Interviewer: How does a binder cover exposed hydrophobic side chains while satisfying the polar loops around them? That is the problem posed by this site on alkylmercury lyase from a Leptospiraceae bacterium.

The target is: MARKKNNIFIIFEPTCPNYEATCARVEKVIKELGLRIEPILINREAPDAPAFASHFGSPTVLINGQDIDPVDSDGGCRIYTDAQGKQSGLPSEDLIRSALLALK

The starting 92-residue minibinder is: NHQQQQILQELLELVEQFEEAADEDDDDDAFNTLTMIMLEARPGSKKAWKAFQKVNKKNGYNDKDFAKAFKKSPKAMKKAVKKLKKALKKLQ

The predicted pose of the binder on its target:
Amino acid sequence: MARKKNNIFIIFEPTCPNYEATCARVEKVIKELGLRIEPILINREAPDAPAFASHFGSPTVLINGQDIDPVDSDGGCRIYTDAQGKQSGLPSEDLIRSALLALK
Amino acid sequence: NHQQQQILQELLELVEQFEEAADEDDDDDAFNTLTMIMLEARPGSKKAWKAFQKVNKKNGYNDKDFAKAFKKSPKAMKKAVKKLKKALKKLQ
Repeated sequence: MARKKNNIFIIFEPTCPNYEATCARVEKVIKELGLRIEPILINREAPDAPAFASHFGSPTVLINGQDIDPVDSDGGCRIYTDAQGKQSGLPSEDLIRSALLALK
Repeated sequence: NHQQQQILQELLELVEQFEEAADEDDDDDAFNTLTMIMLEARPGSKKAWKAFQKVNKKNGYNDKDFAKAFKKSPKAMKKAVKKLKKALKKLQ
């Protein structure tokens, strides 16, 4: 019988607003779904940041290494577009919920 | 070049971190480190990526579903990572 192992990485840089709000949204949805996962924050500008972080913008949410909204981006502050075409600097709660539901 | 060798060195360090976590039965740290290994290999070096894909193929998982492979057999994953370490050292 397989054990359920999952991780969530949140990649950010401090100069982009919205990473704190992203963390809060992720933690809110984790609680709503009854998941027991603590997100791991990766500051892509830290001196010891892993090299892979340089390929993701801020904020990026990875679930088991997969971006919840994959874009061809090489960094910087991200823009997310919802189903109505409205732009935001962080992933919507619905996007986060849809991605985390796959873990249940 | 210097960036490719730096990525290769970081991959080898992550592999050692994985081995240590696995020896201590720290499944969470082992799984997190395995995820970092996959992420580091993907964009950093064609040769490292091919070595990783070869190991994936032998152990029945793909880079999008490594969590499924880890869940099936942590022992098999430890063996697969050891093979990856060997392959990475040949690239240095």

Designer: The binder's second helix lies across target F9 and F52, with target K5 and N7 along a polar edge. All structures and binding effects here are computed, not measured, and may be mistaken.

Interviewer: The first trial swaps three binder residues: P43L, D65E and K68Q. What happens?

Designer: Computed binding goes up. Proline only grazes target H55, whereas leucine rests against H55 and F56, and binder M38 gains contact with target G65. Positions 65 and 68 make no steady contact before or after. Leucine plausibly adds hydrophobic coverage, but its effect isn't isolated. All three swaps enter the parent sequence, the best design so far.

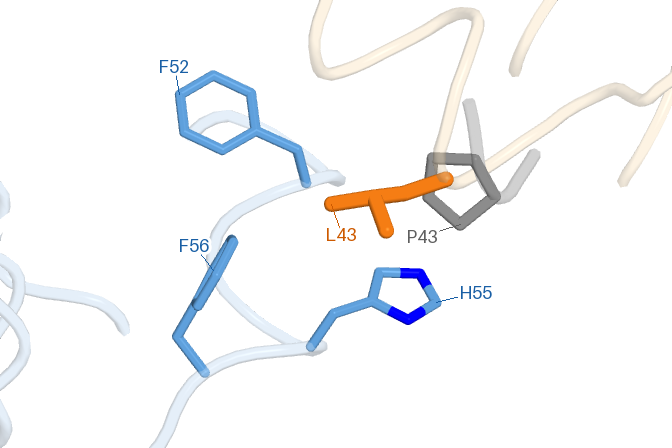
P43L beside target F52, H55 and F56, with the old side chain gray, the new one orange and target residues blue. Dashes in these pictures mark polar contacts in a single prediction; the text counts only contacts that most of the models share.

Interviewer: What about M36Y?

Designer: It is expected to enhance affinity, and it is kept. Tyrosine retains methionine's contacts with target F9 and F52 and adds P50, perhaps because a flat ring fits well against proline. Elsewhere, binder K64 and K71 reach target Q66 and K5, while binder F31 and N32 lose some packing.

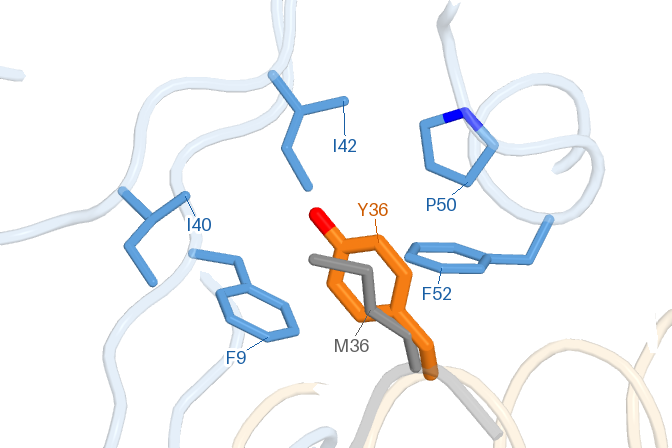
M36Y with target F9, P50 and F52.

Interviewer: And N32D, E40K and K64P together?

Designer: That trial comes out far behind in the prediction. Binder E40 hydrogen-bonds to the backbone of target A51 and F52, and lysine, whose side chain cannot accept hydrogen bonds, only brushes them. Proline loses the backbone bond to target Q66, while D32 still bonds to target N7. Either loss could contribute.

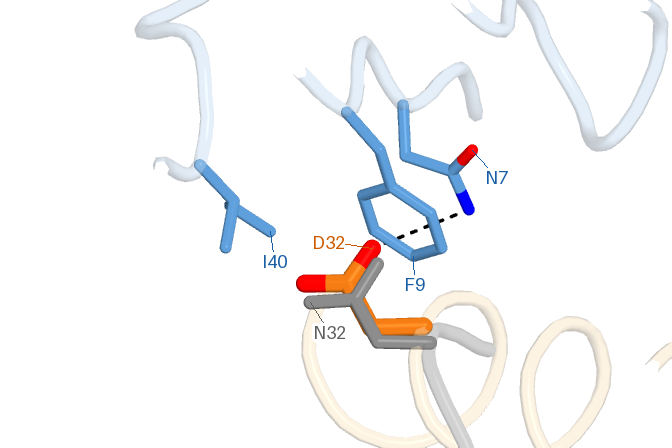
N32D with target N7, F9 and I40.

Interviewer: How does Y36L fare?

Designer: Predicted binding is reduced, so tyrosine stays. Leucine touches target F9 and F52 but, like methionine, misses P50, and binder K64 leaves target Q66. Hydrophobicity alone seems less useful here than the ring's reach.

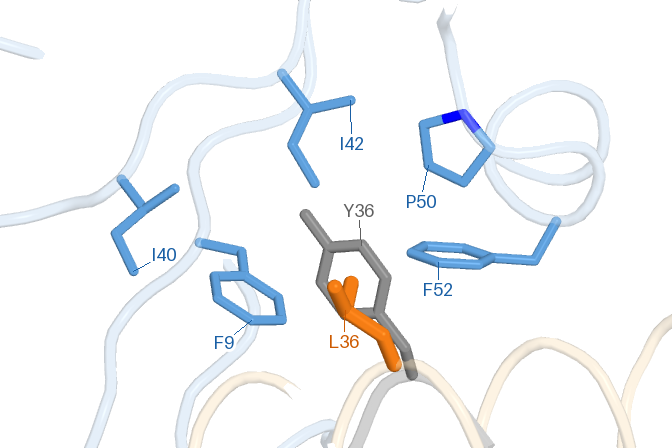
Y36L with target F9, P50 and F52.

Interviewer: What do E10Q, F31V and E40N do?

Designer: Computed binding drops sharply. In the parent sequence, E10 skims target A51, F31 lies against target K5, N6 and N7, and E40 holds the target backbone. The variant has no reliable placement, so there are no new contacts to interpret and no single swap to blame.

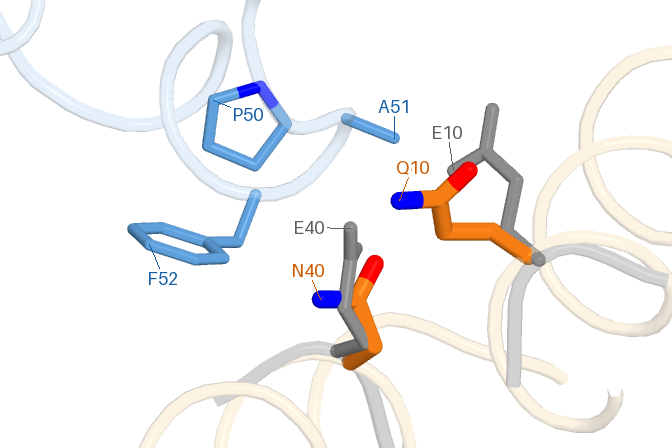
E40N and E10Q laid onto the parent's pose, near target P50, A51 and F52.

Interviewer: And D27K, T35S and Y36E?

Designer: The variant is far inferior by the score, again without a trustworthy pose. Lysine brings positive charge near target R3 and K5, serine removes a methyl group beside target N7 and F9, and glutamate puts charge on the aromatic patch. Any of these might hurt.

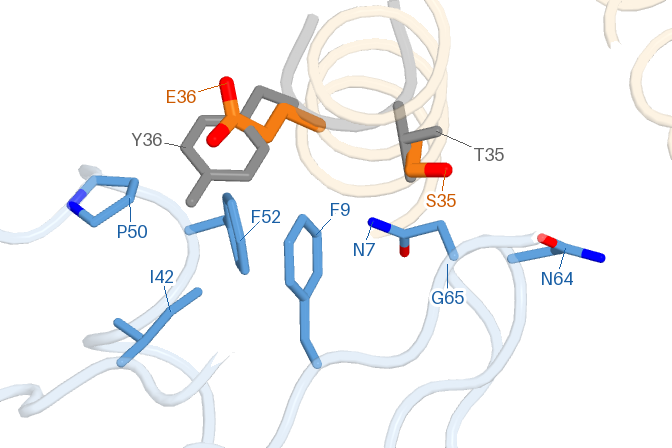
Y36E and T35S with target N7, F9, P50 and F52.

Interviewer: What comes of I7V, N32A and P74L?

Designer: They are expected to reduce affinity greatly. Alanine cannot make N32's hydrogen bond to target N7. Binder K64 and K71 also lose their contacts, although R42 gains a bond to the backbone of target G65. Positions 7 and 74 have little or no target contact, but those swaps could affect the binder's fold.

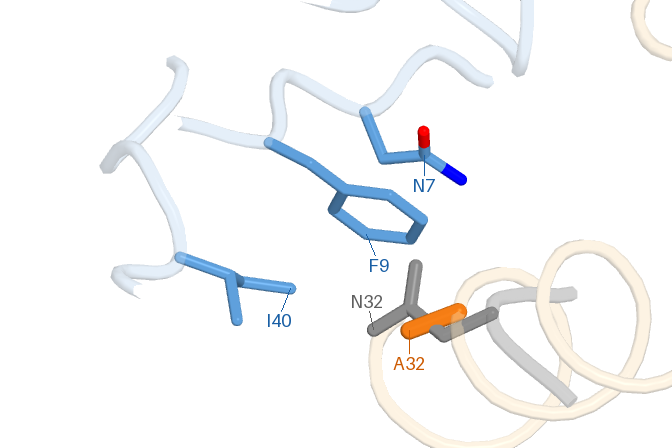
N32A with target N7, F9 and I40.

Interviewer: What does K64N do in the binder's loop?

Designer: Predicted binding is essentially unchanged, and the parent sequence stands. Asparagine loses lysine's packing against target Q66 but keeps the backbone hydrogen bond, suggesting that the packing is worth little.

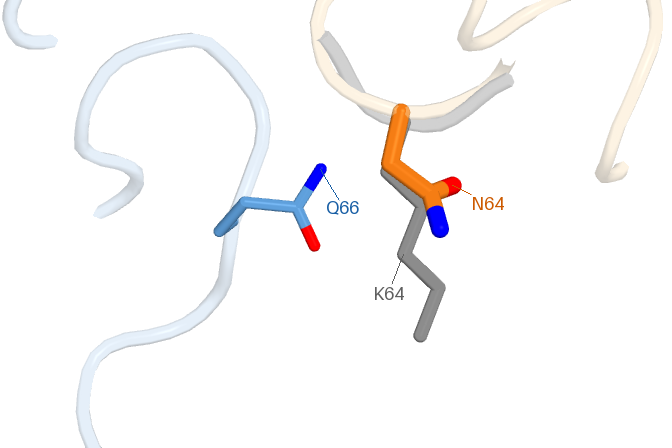
K64N beside target Q66.

Interviewer: And reversing the charge, with K64D?

Designer: It comes out about level in the prediction and isn't kept. The backbone bond to target Q66 survives, and binder Q68 gains one to the backbone of target K5. Charge at position 64 appears unimportant.

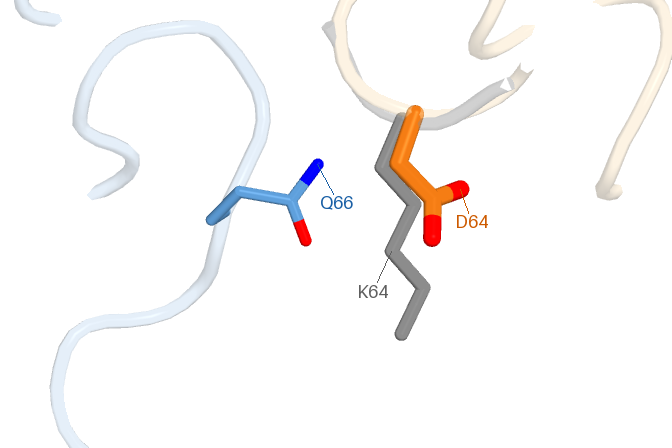
K64D beside target Q66.

Interviewer: What about T35S alone?

Designer: Computed binding goes down. Serine still hydrogen-bonds to target N7 and touches F9, but loses threonine's packing against N7. Binder K64 also leaves target Q66, while K71 gains a bond to target N6. Threonine's methyl group probably helps fill this boundary between polar and nonpolar surface.

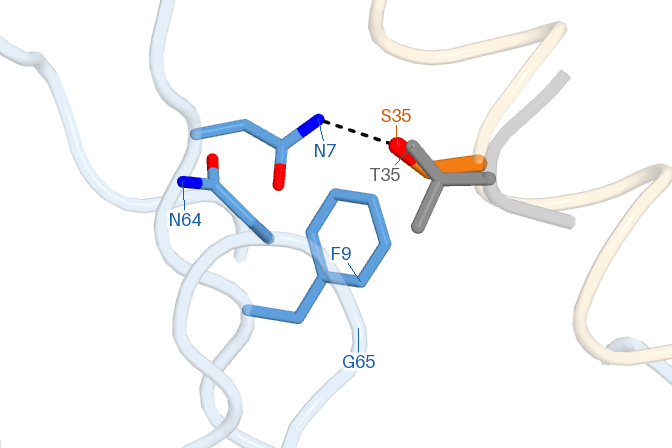
T35S with target N7 and F9.

Interviewer: How about E40Y?

Designer: Predicted binding is greatly reduced, and no dependable pose emerges. This trial isolates position 40. Glutamate's carboxylate suits the backbone NH groups of target A51 and F52, and a bulky, neutral ring presumably cannot reproduce that arrangement.

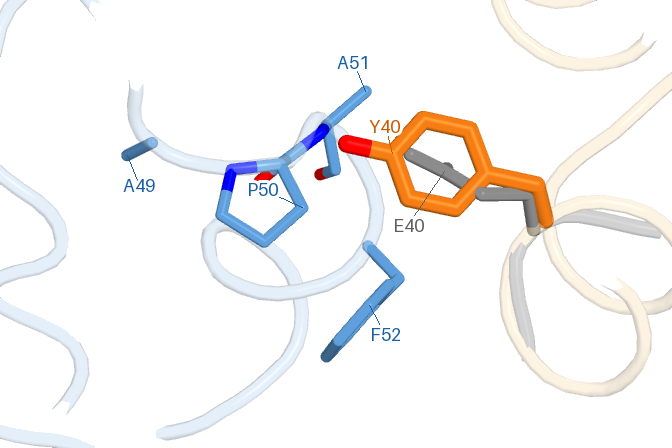
E40Y laid onto the parent's pose, near target P50, A51 and F52.

Interviewer: And N32D by itself?

Designer: It roughly ties by the score, so asparagine stays. Aspartate keeps the bond to target N7 and adds a salt bridge to K4 and packing against I40, while binder K64 loses target Q66. New contacts need not bring a net gain. This also points toward E40K or K64P in the earlier combination.

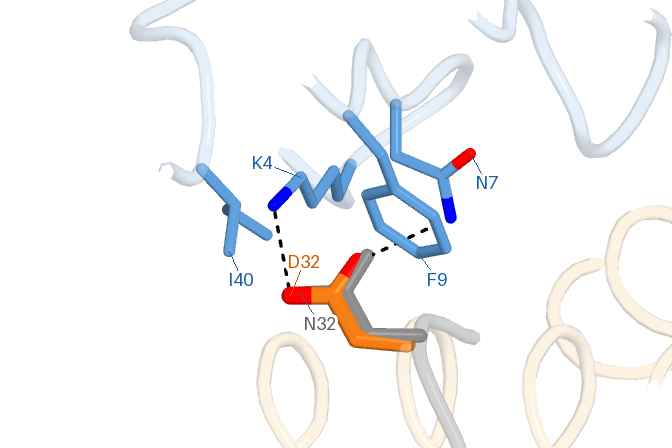
N32D with target K4, N7 and I40.

Interviewer: What happens with L39M?

Designer: It falls behind in the prediction. Methionine keeps target F52 and G65 but trades F9 for F56, and binder K64 loses target Q66. Branched leucine may fit between target F9 and F52 better than a flexible chain does.

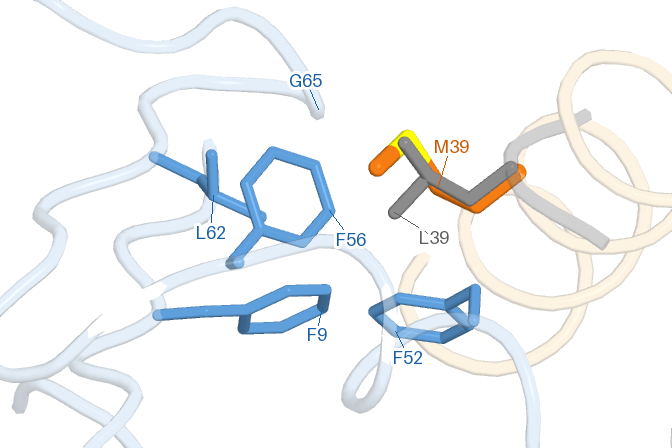
L39M with target F9, F52, F56 and G65.

Interviewer: And F31V alone?

Designer: Predicted binding is improved, and valine joins the parent sequence. It touches only target K5, where phenylalanine also reached N6 and N7. However, binder N32 now meets target I40, and binder Q68 lies against target K4 and bonds to the K5 backbone, though the bond to Q66 is lost. The smaller side chain may let its neighbors settle closer.

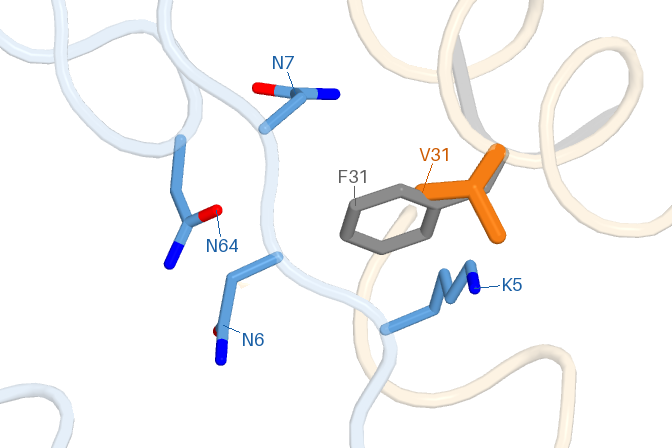
F31V with target K5, N6 and N7.

Interviewer: What does L39M do on this new parent sequence?

Designer: It is again inferior by the score. Methionine makes the same trade of target F9 for F56, and this time binder M38 loses target G65. The repetition supports a role for leucine's contact with F9.

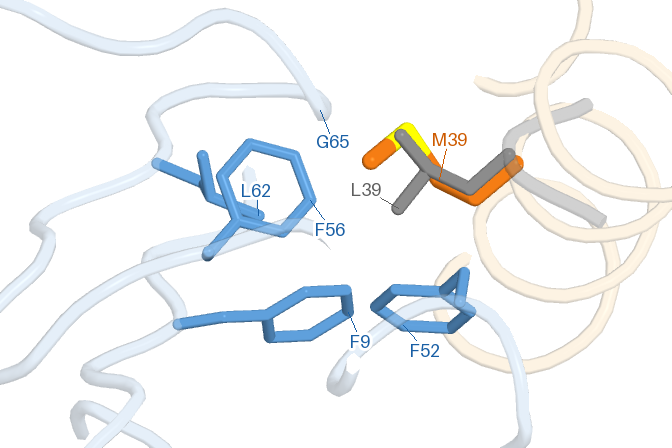
L39M with target F9, F52, F56 and G65.

Interviewer: How do E40R, R42Q and K71E fare?

Designer: Computed binding goes down steeply. Arginine touches target A51 but lacks glutamate's backbone bonds. Q42 loses a faint contact with target G65 and Q66, while E71 still meets target K5. Binder N32, Y36 and L39 each lose some packing too. Position 40 is the likeliest cause, given E40Y, though this trial doesn't separate the swaps.

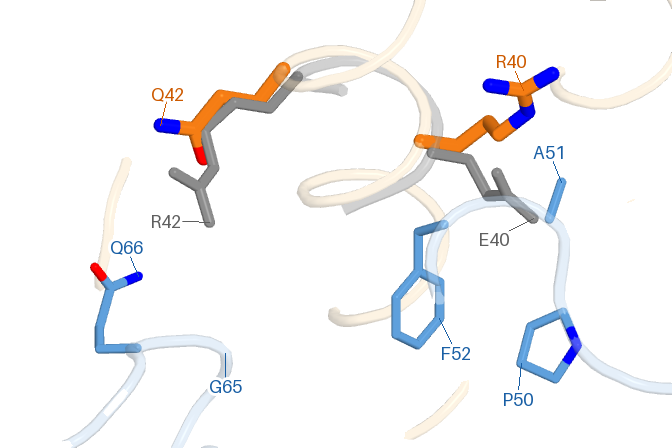
E40R and R42Q with target A51, F52, G65 and Q66.

Interviewer: And E10K, D28L and V31E?

Designer: A large loss of affinity is expected. Leucine gives up D28's salt bridge to target K5, and E31 touches that lysine without replacing the bridge. Binder K10 remains marginal, Y36 loses target I42, and Q68 loses its bond to the target K5 backbone. Disruption around K5 is a plausible explanation.

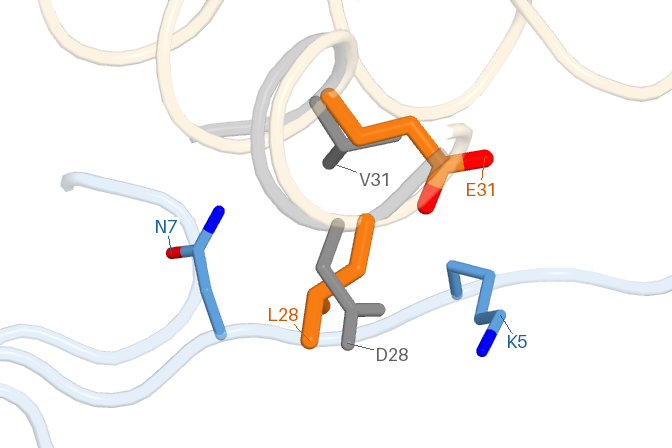
V31E and D28L with target K5 and N7.

Interviewer: Which design is best overall?

Designer: The one carrying F31V, M36Y, P43L, D65E and K68Q, which comes out far ahead of the start in the prediction, with a confidently modelled interface.

Its sequence is: NHQQQQILQELLELVEQFEEAADEDDDDDAVNTLTYIMLEARLGSKKAWKAFQKVNKKNGYNDKEFAQAFKKSPKAMKKAVKKLKKALKKLQ

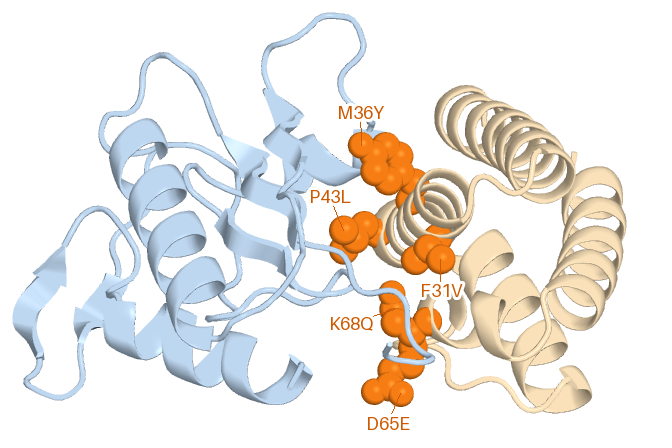
The final complex, with the target pale blue, the binder pale orange and side chains that differ from the start as orange spheres.

Interviewer: So what does this target want from a binder?

Designer: The predictions favor a helix with a hydrophobic middle and polar anchors. Binder Y36 and L39 cover target F9 and F52, with tyrosine extending to P50 and I42. Binder L43 adds target H55 and F56, though it is never tested alone. Glutamate at 40 holds the backbone of target A51 and F52, while threonine at 35 and asparagine or aspartate at 32 hydrogen-bond to target N7.

Beside the target's lysines, valine is favored over phenylalanine at 31. There, binder D28 and E65 form salt bridges to target K5 and K4, and binder Q68 adds hydrogen bonds, though their separate worth is unknown. Position 64 tolerates asparagine or aspartate.

The predictions argue against leucine at 36, methionine at 39 and serine at 35, and, less directly, against nonpolar residues at 28 and 32. Above all, they favor keeping E40, since every trial that replaces it falls far behind.